The target was the RHS repeat-associated core from Gammaproteobacteria.

Target sequence: MAGGLNLYQYAPNPLTWIDPLGWAGNPKTATHITYQGIDAETGKPYVGYASKQGQQAAQEVLKYRYGNDFGRFGDTPPDVLYDGYGQSGKDTARGLEQRRFEQLDGLEGTANKQNPVGQKNARRKEYLKAADNHLNKTSKYNGKGGSRC

Starting nanobody (VHH), numbered sequentially: QVQLVESGGGLVQPGGSLRLSCAASGFNFSEYEMNWVRQPPGKGLEWVSAISAKGKYIYYADSVEGRFTIIRDNDKKMVYLQMTSLKTEDTAVYYCARVDIKLLVGWKIIYAPEGQGTQVTVSS

Modelled complex:
């Protein structure tokens, strides 16, 4: 699925037009990230998703998304919360975007203007299952009286 | 100082009910996701339930969904676990735990029990 269509940068300067099909990209050959920053206008967290074709370092995907201009975040680059490659990477990144959004109390607690993965999204179940599997594998207890490693 | 004080445990028969309470102090309670975790005899910690900082999003482990209800009261700095239809498998020490969502790096969720817990014993 071409979920990496770069709508945030769509319709650039005509002299620099880039093949939109190349930007849309196959998720099976892209690196996908979930990230969080603090929106400078509202002071609230913003949870986002980005992708870039190829095996990319997570920070390169983030830089690609914003063109090295993090002014939206008060010049503080967002934190990358997850990176993954291929379709499973996309499913996990999109699901984690939604789960983090929920953890921050959704529209009321974030600068996001809508659910990242809404109720009518055809892949909602796959996205959320992938994210929940990831969270179960990476959750850790840090406590006394019953700790595990 | 941060304190989480669990209470409300006890001995009940299978099918019974209990309501656990967790009193929080020493931190900005309304900014934290709260969790219940439990430790069965001779086993590690097991996640039970979570509720987002403002209470909008609630989650349960499959083993307790439909039987347990997590509730928070941010004005009173309390989180509760209403347990019904209790089973012997629910026997454990129950802890509330907070999640500092501002400290999540690399998408780690750290459950940090900080109280003594409250014992729930379900005996047939």
């Amino acid at each position: 699925m071409a979920g990496g269509l770069n709508l945030y940068q769509y319709a650039p300067n005509p002299l620099t037009w880039i093949d939109p099909l190349g930007w849309a990209g196959n998720p099976k050959t892209a690196t996908h990230i979930t990230y969080q920053g603090i929106d400078a206008e509202t002071g609230k967290p913003y949870v986002g998703y980005a992708s870039k074709q190829g095996q990319q370092a997570a920070q390169e995907v983030l830089k690609y998304r914003y063109g090295n201009d993090f002014g939206r975040f008060g010049d503080t680059p967002p934190d990358v919360l997850y990176d993954g490659y291929g379709q499973s990477g996309k499913d996990t990144a999109r699901g984690l975007e939604q789960r983090r959004f929920e953890q921050l109390d959704g529209l009321e607690g974030t600068a996001n203007k809508q659910n990242p993965v809404g109720q009518k999204n055809a892949r909602r179940k796959e996205y959320l299952k992938a994210a929940d599997n990831h969270l179960n594998k990476t959750s850790k207890y840090n406590g006394k009286g019953g700790s595990r490693c | 100082q941060v304190q989480l004080v669990e209470s409300g445990g006890g001995l009940v028969q299978p099918g019974g009910s209990l309501r656990l309470s967790c009193a929080a102090s020493g931190f900005n309670f309304s900014e934290y996701e709260m969790n219940w975790v439990r430790q069965p005899p001779g086993k590690g910690l097991e996640w039970v339930s979570a509720i987002s900082a403002k209470g909008k999003y609630i989650y349960y482990a499959d083993s307790v969904e439909g039987r347990f209800t997590i509730i928070r009261d941010n004005d009173k700095k309390m989180v509760y676990l209403q347990m019904t239809s209790l089973k012997t498998e629910d026997t454990a020490v129950y802890y509330c735990a907070r999640v500092d969502i501002k400290l999540l790096v690399g998408w780690k969720i750290i459950y940090a029990p900080e109280g003594q817990g409250t014992q729930v014993t379900v005996s047939s």

All structures and binding effects were computed and would need to be confirmed by experiment.

Y57H changed a binder tyrosine that lay against target E102, D105 and G106, where a helix gives way to a loop. Benchmarked against the baseline, initially the starting nanobody, the mutant ranked far lower for predicted binding. It could not be placed reliably on the target; the smaller, more polar ring may have covered this patch poorly.

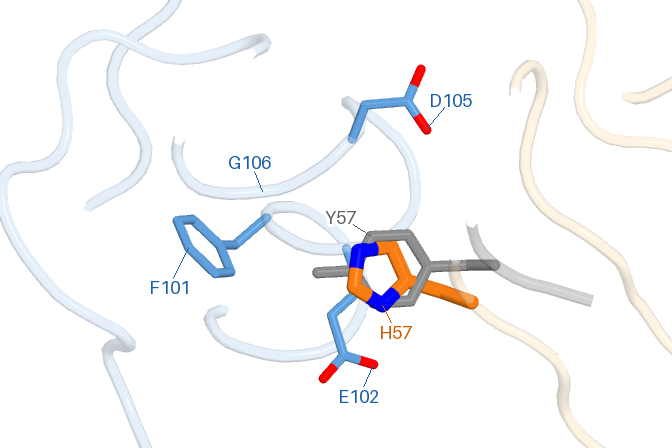
Y57H beside target E102, D105 and G106, with the old side chain gray, the new one orange and target residues blue. In every panel, a dashed line is a polar contact in that particular model; some don't hold up in repeat predictions, and the text doesn't count them.

A112T replaced an alanine that only grazed target N142. The change was predicted to leave complex formation about unaffected. The pose shifted and threonine made no lasting contact, suggesting a peripheral position.

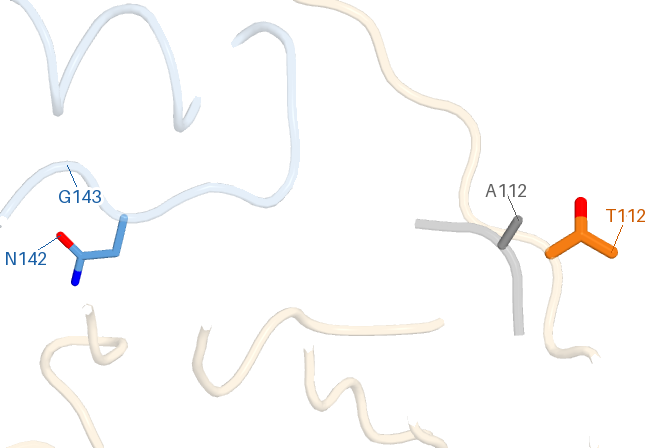
A112T near target N142 and G143.

I109E put an acid in place of an isoleucine whose backbone hydrogen-bonded to that of target loop residue K140. The mutant's computed affinity seemed about the same as the baseline's. In a shifted pose, glutamate merely brushed target Q103 and S139, and binder I110 left target N142. A new hydrogen bond from the backbone of binder A53 to target D105 may have offset the losses.

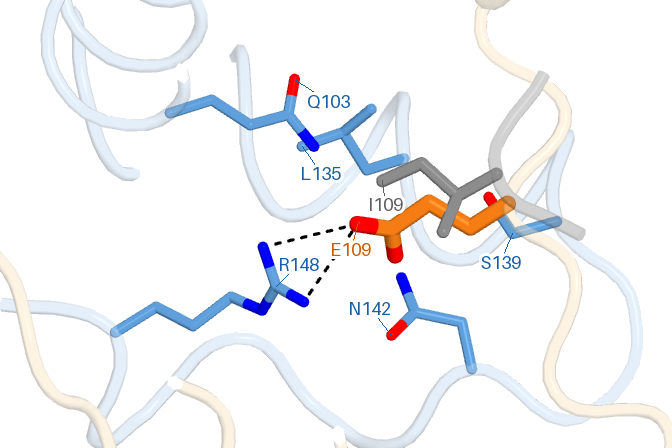
I109E with target Q103, S139 and N142.

L104T altered the binder leucine that rested on target helix residue R100. The mutant was modelled as about as effective a binder as the baseline. The pose moved, leaving threonine in faint contact with target V80 and L81. Binder K108 gained packing against target T138 while binder I110 lost target N142, possibly an even exchange.

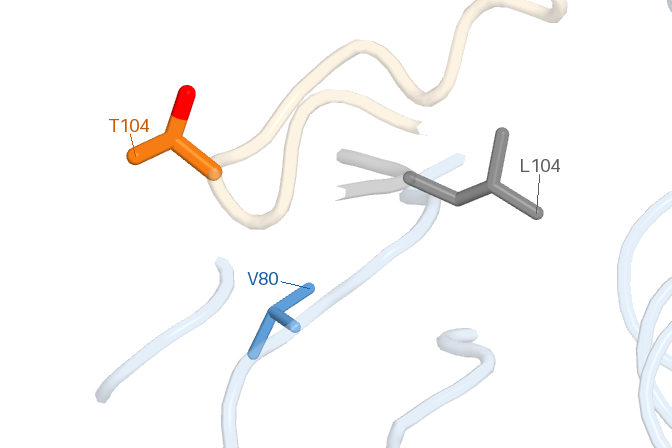
L104T near target V80, with the old binder laid onto the new pose.

W107V replaced a tryptophan lodged among target L81, L96, R99, R100 and L135. Against the baseline, the mutant ranked lower for predicted binding. No dependable pose emerged, but the short, β-branched valine may have been unable to reach the target's leucines.

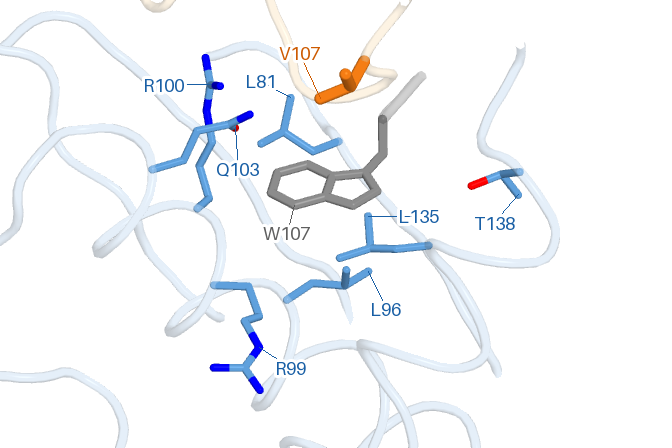
W107V laid onto the earlier pose, with target L81, L96, R99, R100 and L135.

I101L exchanged the isoleucine contacting target helix residues Q103 and L104 for its isomer. According to the prediction, the change likely disfavored complex formation. The binder's placement was uncertain. Because size and hydrophobicity were conserved, side-chain shape probably mattered here.

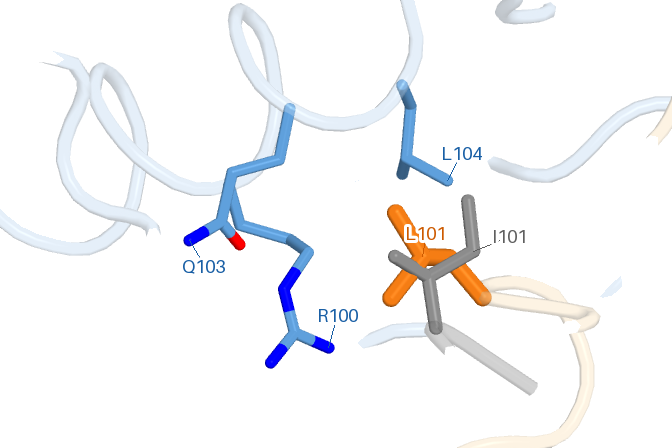
I101L beside target R100, Q103 and L104.

L104F substituted an aromatic ring for the binder leucine on target R100. Predicted affinity appeared roughly equal to the baseline's. Phenylalanine reached target L81, R100 and Q103, but in the altered pose binder I101 lost target L104 and binder I110 lost target N142. Broader local packing was apparently balanced by losses elsewhere.

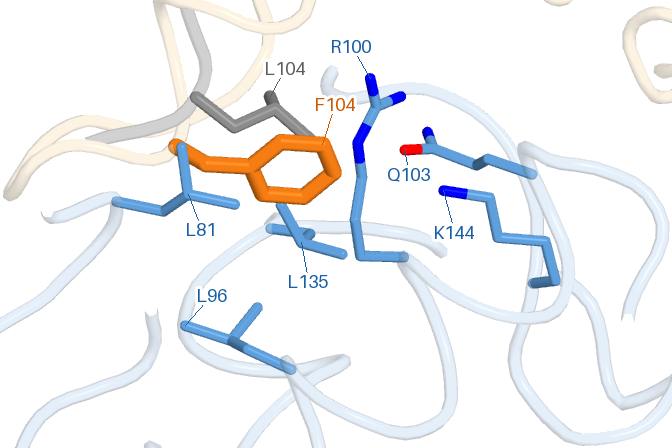
L104F with target L81, R100 and Q103, the old binder superimposed on the new pose.

I110N placed an amide where isoleucine had leaned on target N142. As a variant of the baseline, it was expected to bind about equally well. Asparagine only skimmed target K140 and Y141, implying that the original packing contributed little.

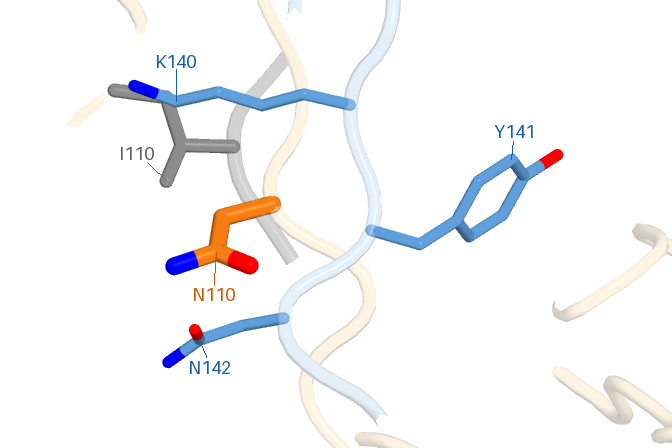
I110N alongside target K140, Y141 and N142.

Y57L put an aliphatic side chain in place of the tyrosine covering target E102, D105 and G106. Compared with the baseline, the mutant ranked far lower for computed binding. Like the histidine mutant, it had no reliable pose. Hydrophobicity alone seemed insufficient at this acidic patch, which may suit a longer side chain with a polar tip.

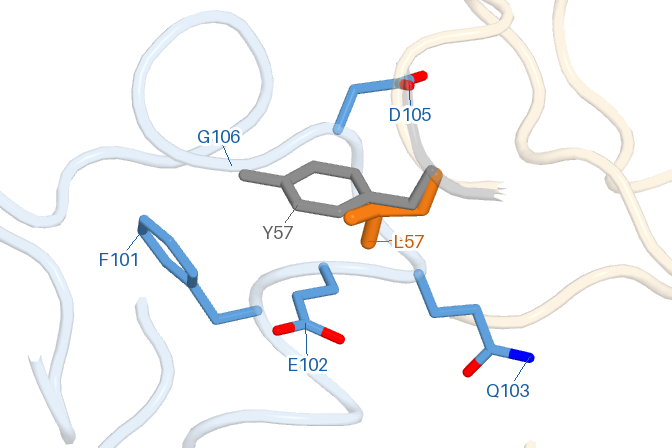
Y57L overlaid on the earlier pose, with target E102, D105 and G106.

I101Q introduced a polar residue where isoleucine met target Q103 and L104. The change was predicted to disfavor complex formation. No bound arrangement could be assigned with confidence. Together with I101L, this suggested a preference for isoleucine's β-branched shape, which both replacements lacked.

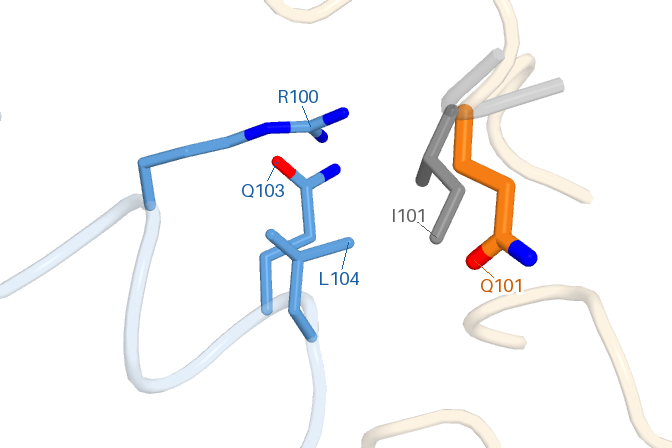
I101Q beside target R100, Q103 and L104.

K54S shortened a lysine that packed against target loop residue D105 and hydrogen-bonded to it through the backbone. The mutant's modelled affinity appeared higher than the baseline's. In an adjusted pose, serine kept the backbone bond and added a side-chain hydrogen bond to target D105. A short hydroxyl group probably suited this carboxylate better than the flexible lysine, which had formed no salt bridge. K54S was carried forward into the baseline.

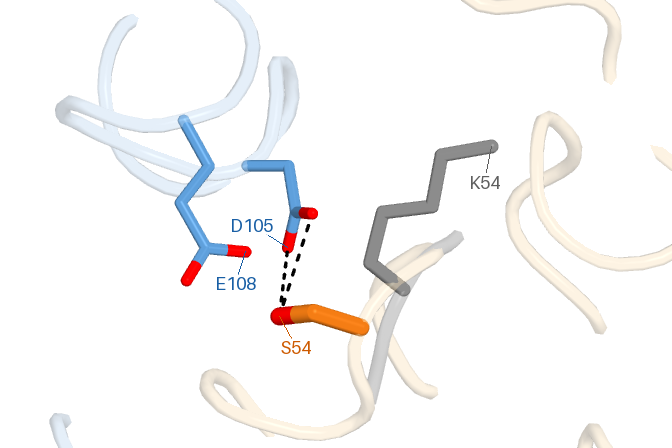
K54S with target D105 and E108.

E33M replaced a glutamate that, in the new baseline, made only marginal contact with target Q103. The mutant was predicted to be a weaker binder than that baseline. Methionine's contact was similarly marginal, but the pose shifted and binder L104 lost its packing against target Q103. The cost may therefore have been indirect.

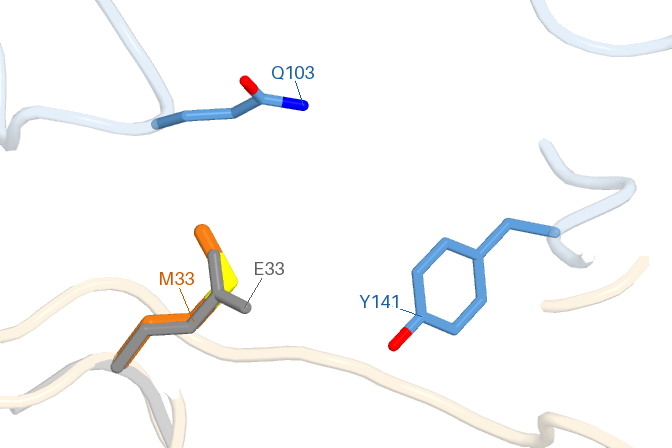
E33M near target Q103 and Y141.

Y59K changed a tyrosine that hydrogen-bonded to target helix residue E102. Benchmarked against the baseline, the mutant ranked about equally for predicted binding. With the binder repositioned, lysine formed a salt bridge to target D132, and binder E33 gained a hydrogen bond to target Q103. The lysine also packed against target R99, where repulsion between like charges, along with the lost tyrosine bond, may have cancelled the gains.

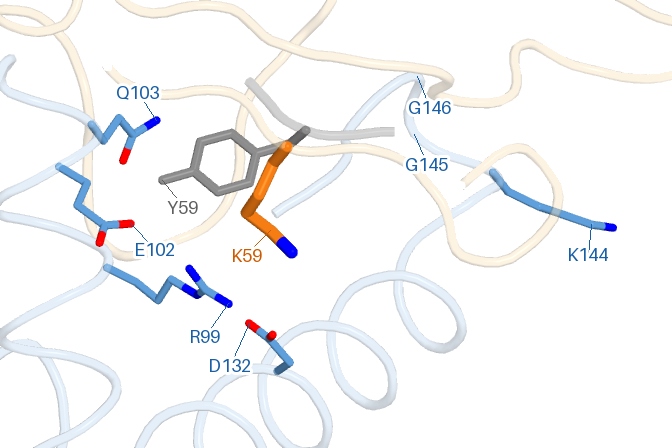
Y59K with target R99, E102 and D132.

Y57R introduced a positive charge in place of the tyrosine on target E102, D105 and G106. In the model, the change likely disfavored complex formation. Arginine packed against both acids and formed a salt bridge to target D105, but no longer covered target G106. The shifted pose brought binder S54 and K56 against target E108, the latter through a salt bridge, and broke the hydrogen bond from binder Y59 to target E102. The added charge pairs apparently did not make up for the lost tyrosine contacts.

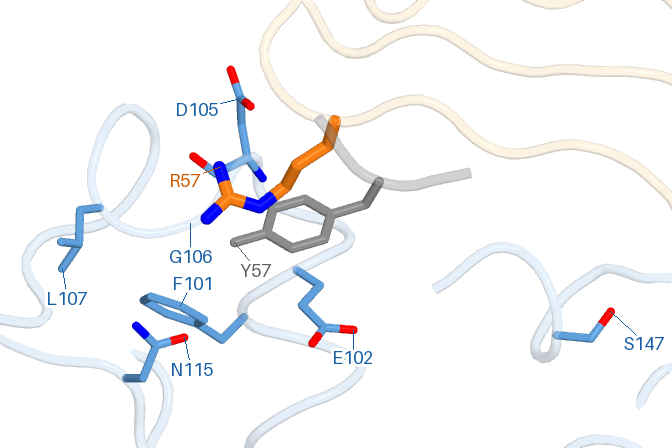
Y57R beside target E102, D105 and G106.

I110R altered an isoleucine that had no persistent target contact in the K54S baseline. Computed affinity seemed essentially unchanged. Arginine likewise found no stable partner, consistent with a tolerant position, and a new salt bridge between binder E65 and target K144 brought no evident benefit.

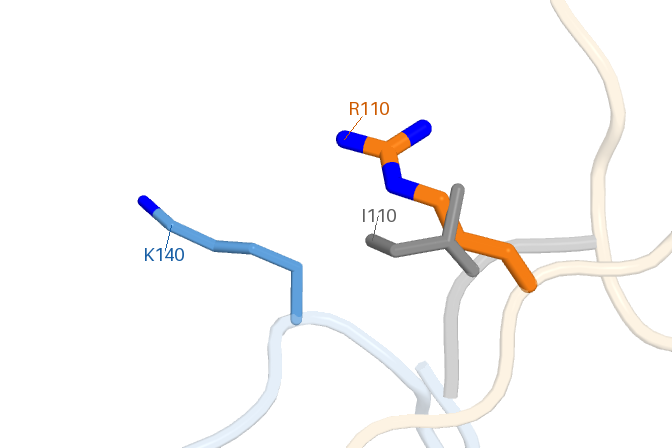
I110R near target K140.

W107L replaced the tryptophan that, in this baseline, contacted target L81, L96, R100 and L135 and hydrogen-bonded to the L81 backbone. As a variant of the baseline, it was predicted to be a far stronger binder. Leucine retained the target leucines while giving up the hydrogen bond and the packing on target R100. The pose shifted, and binder E33 gained a hydrogen bond to target Q103. Leucine may have reached a hydrophobic cluster that valine could not, while letting the binder settle better than the bulky tryptophan did, although the contacts alone did not explain so large a gain. The change was retained.

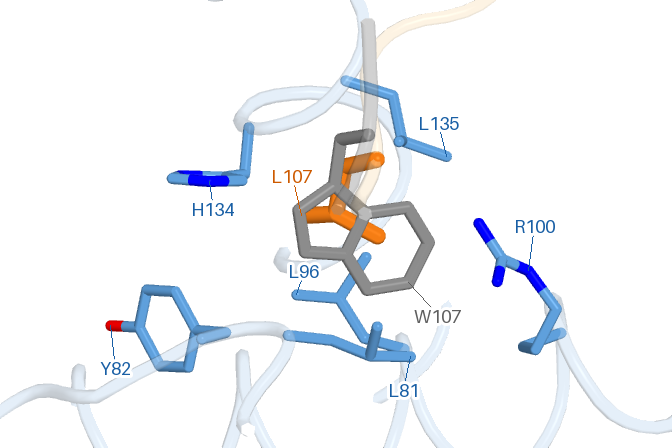
W107L among target L81, L96, R100 and L135.

The best design overall combined K54S and W107L: QVQLVESGGGLVQPGGSLRLSCAASGFNFSEYEMNWVRQPPGKGLEWVSAISASGKYIYYADSVEGRFTIIRDNDKKMVYLQMTSLKTEDTAVYYCARVDIKLLVGLKIIYAPEGQGTQVTVSS

It ranked far above the starting nanobody for predicted binding, and its interface was modelled with moderate confidence.

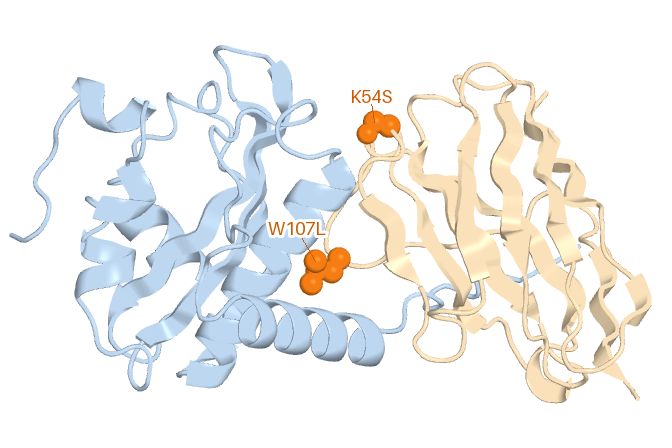
The final complex, with the target pale blue, the binder pale orange and the K54S and W107L side chains as orange spheres.

Overall, the predictions favored a binder that paired well-fitted aliphatic packing with hydrogen bonds to the target's acidic residues. Leucine was preferred at binder position 107, against target L81, L96 and L135, and isoleucine at 101, against target L104. Across target E102, D105 and G106, they favored tyrosine at 57, with serine at 54 joining binder S52 in bonding to target D105. Glutamate was preferred to methionine at 33, facing target Q103. Binder L45, W47 and Y111 also contacted target Y141 but were not varied, while the changes tried at binder positions 59, 104, 109, 110 and 112 made little difference. The predictions argued against valine at 107, leucine or glutamine at 101, and arginine or especially histidine or leucine at 57.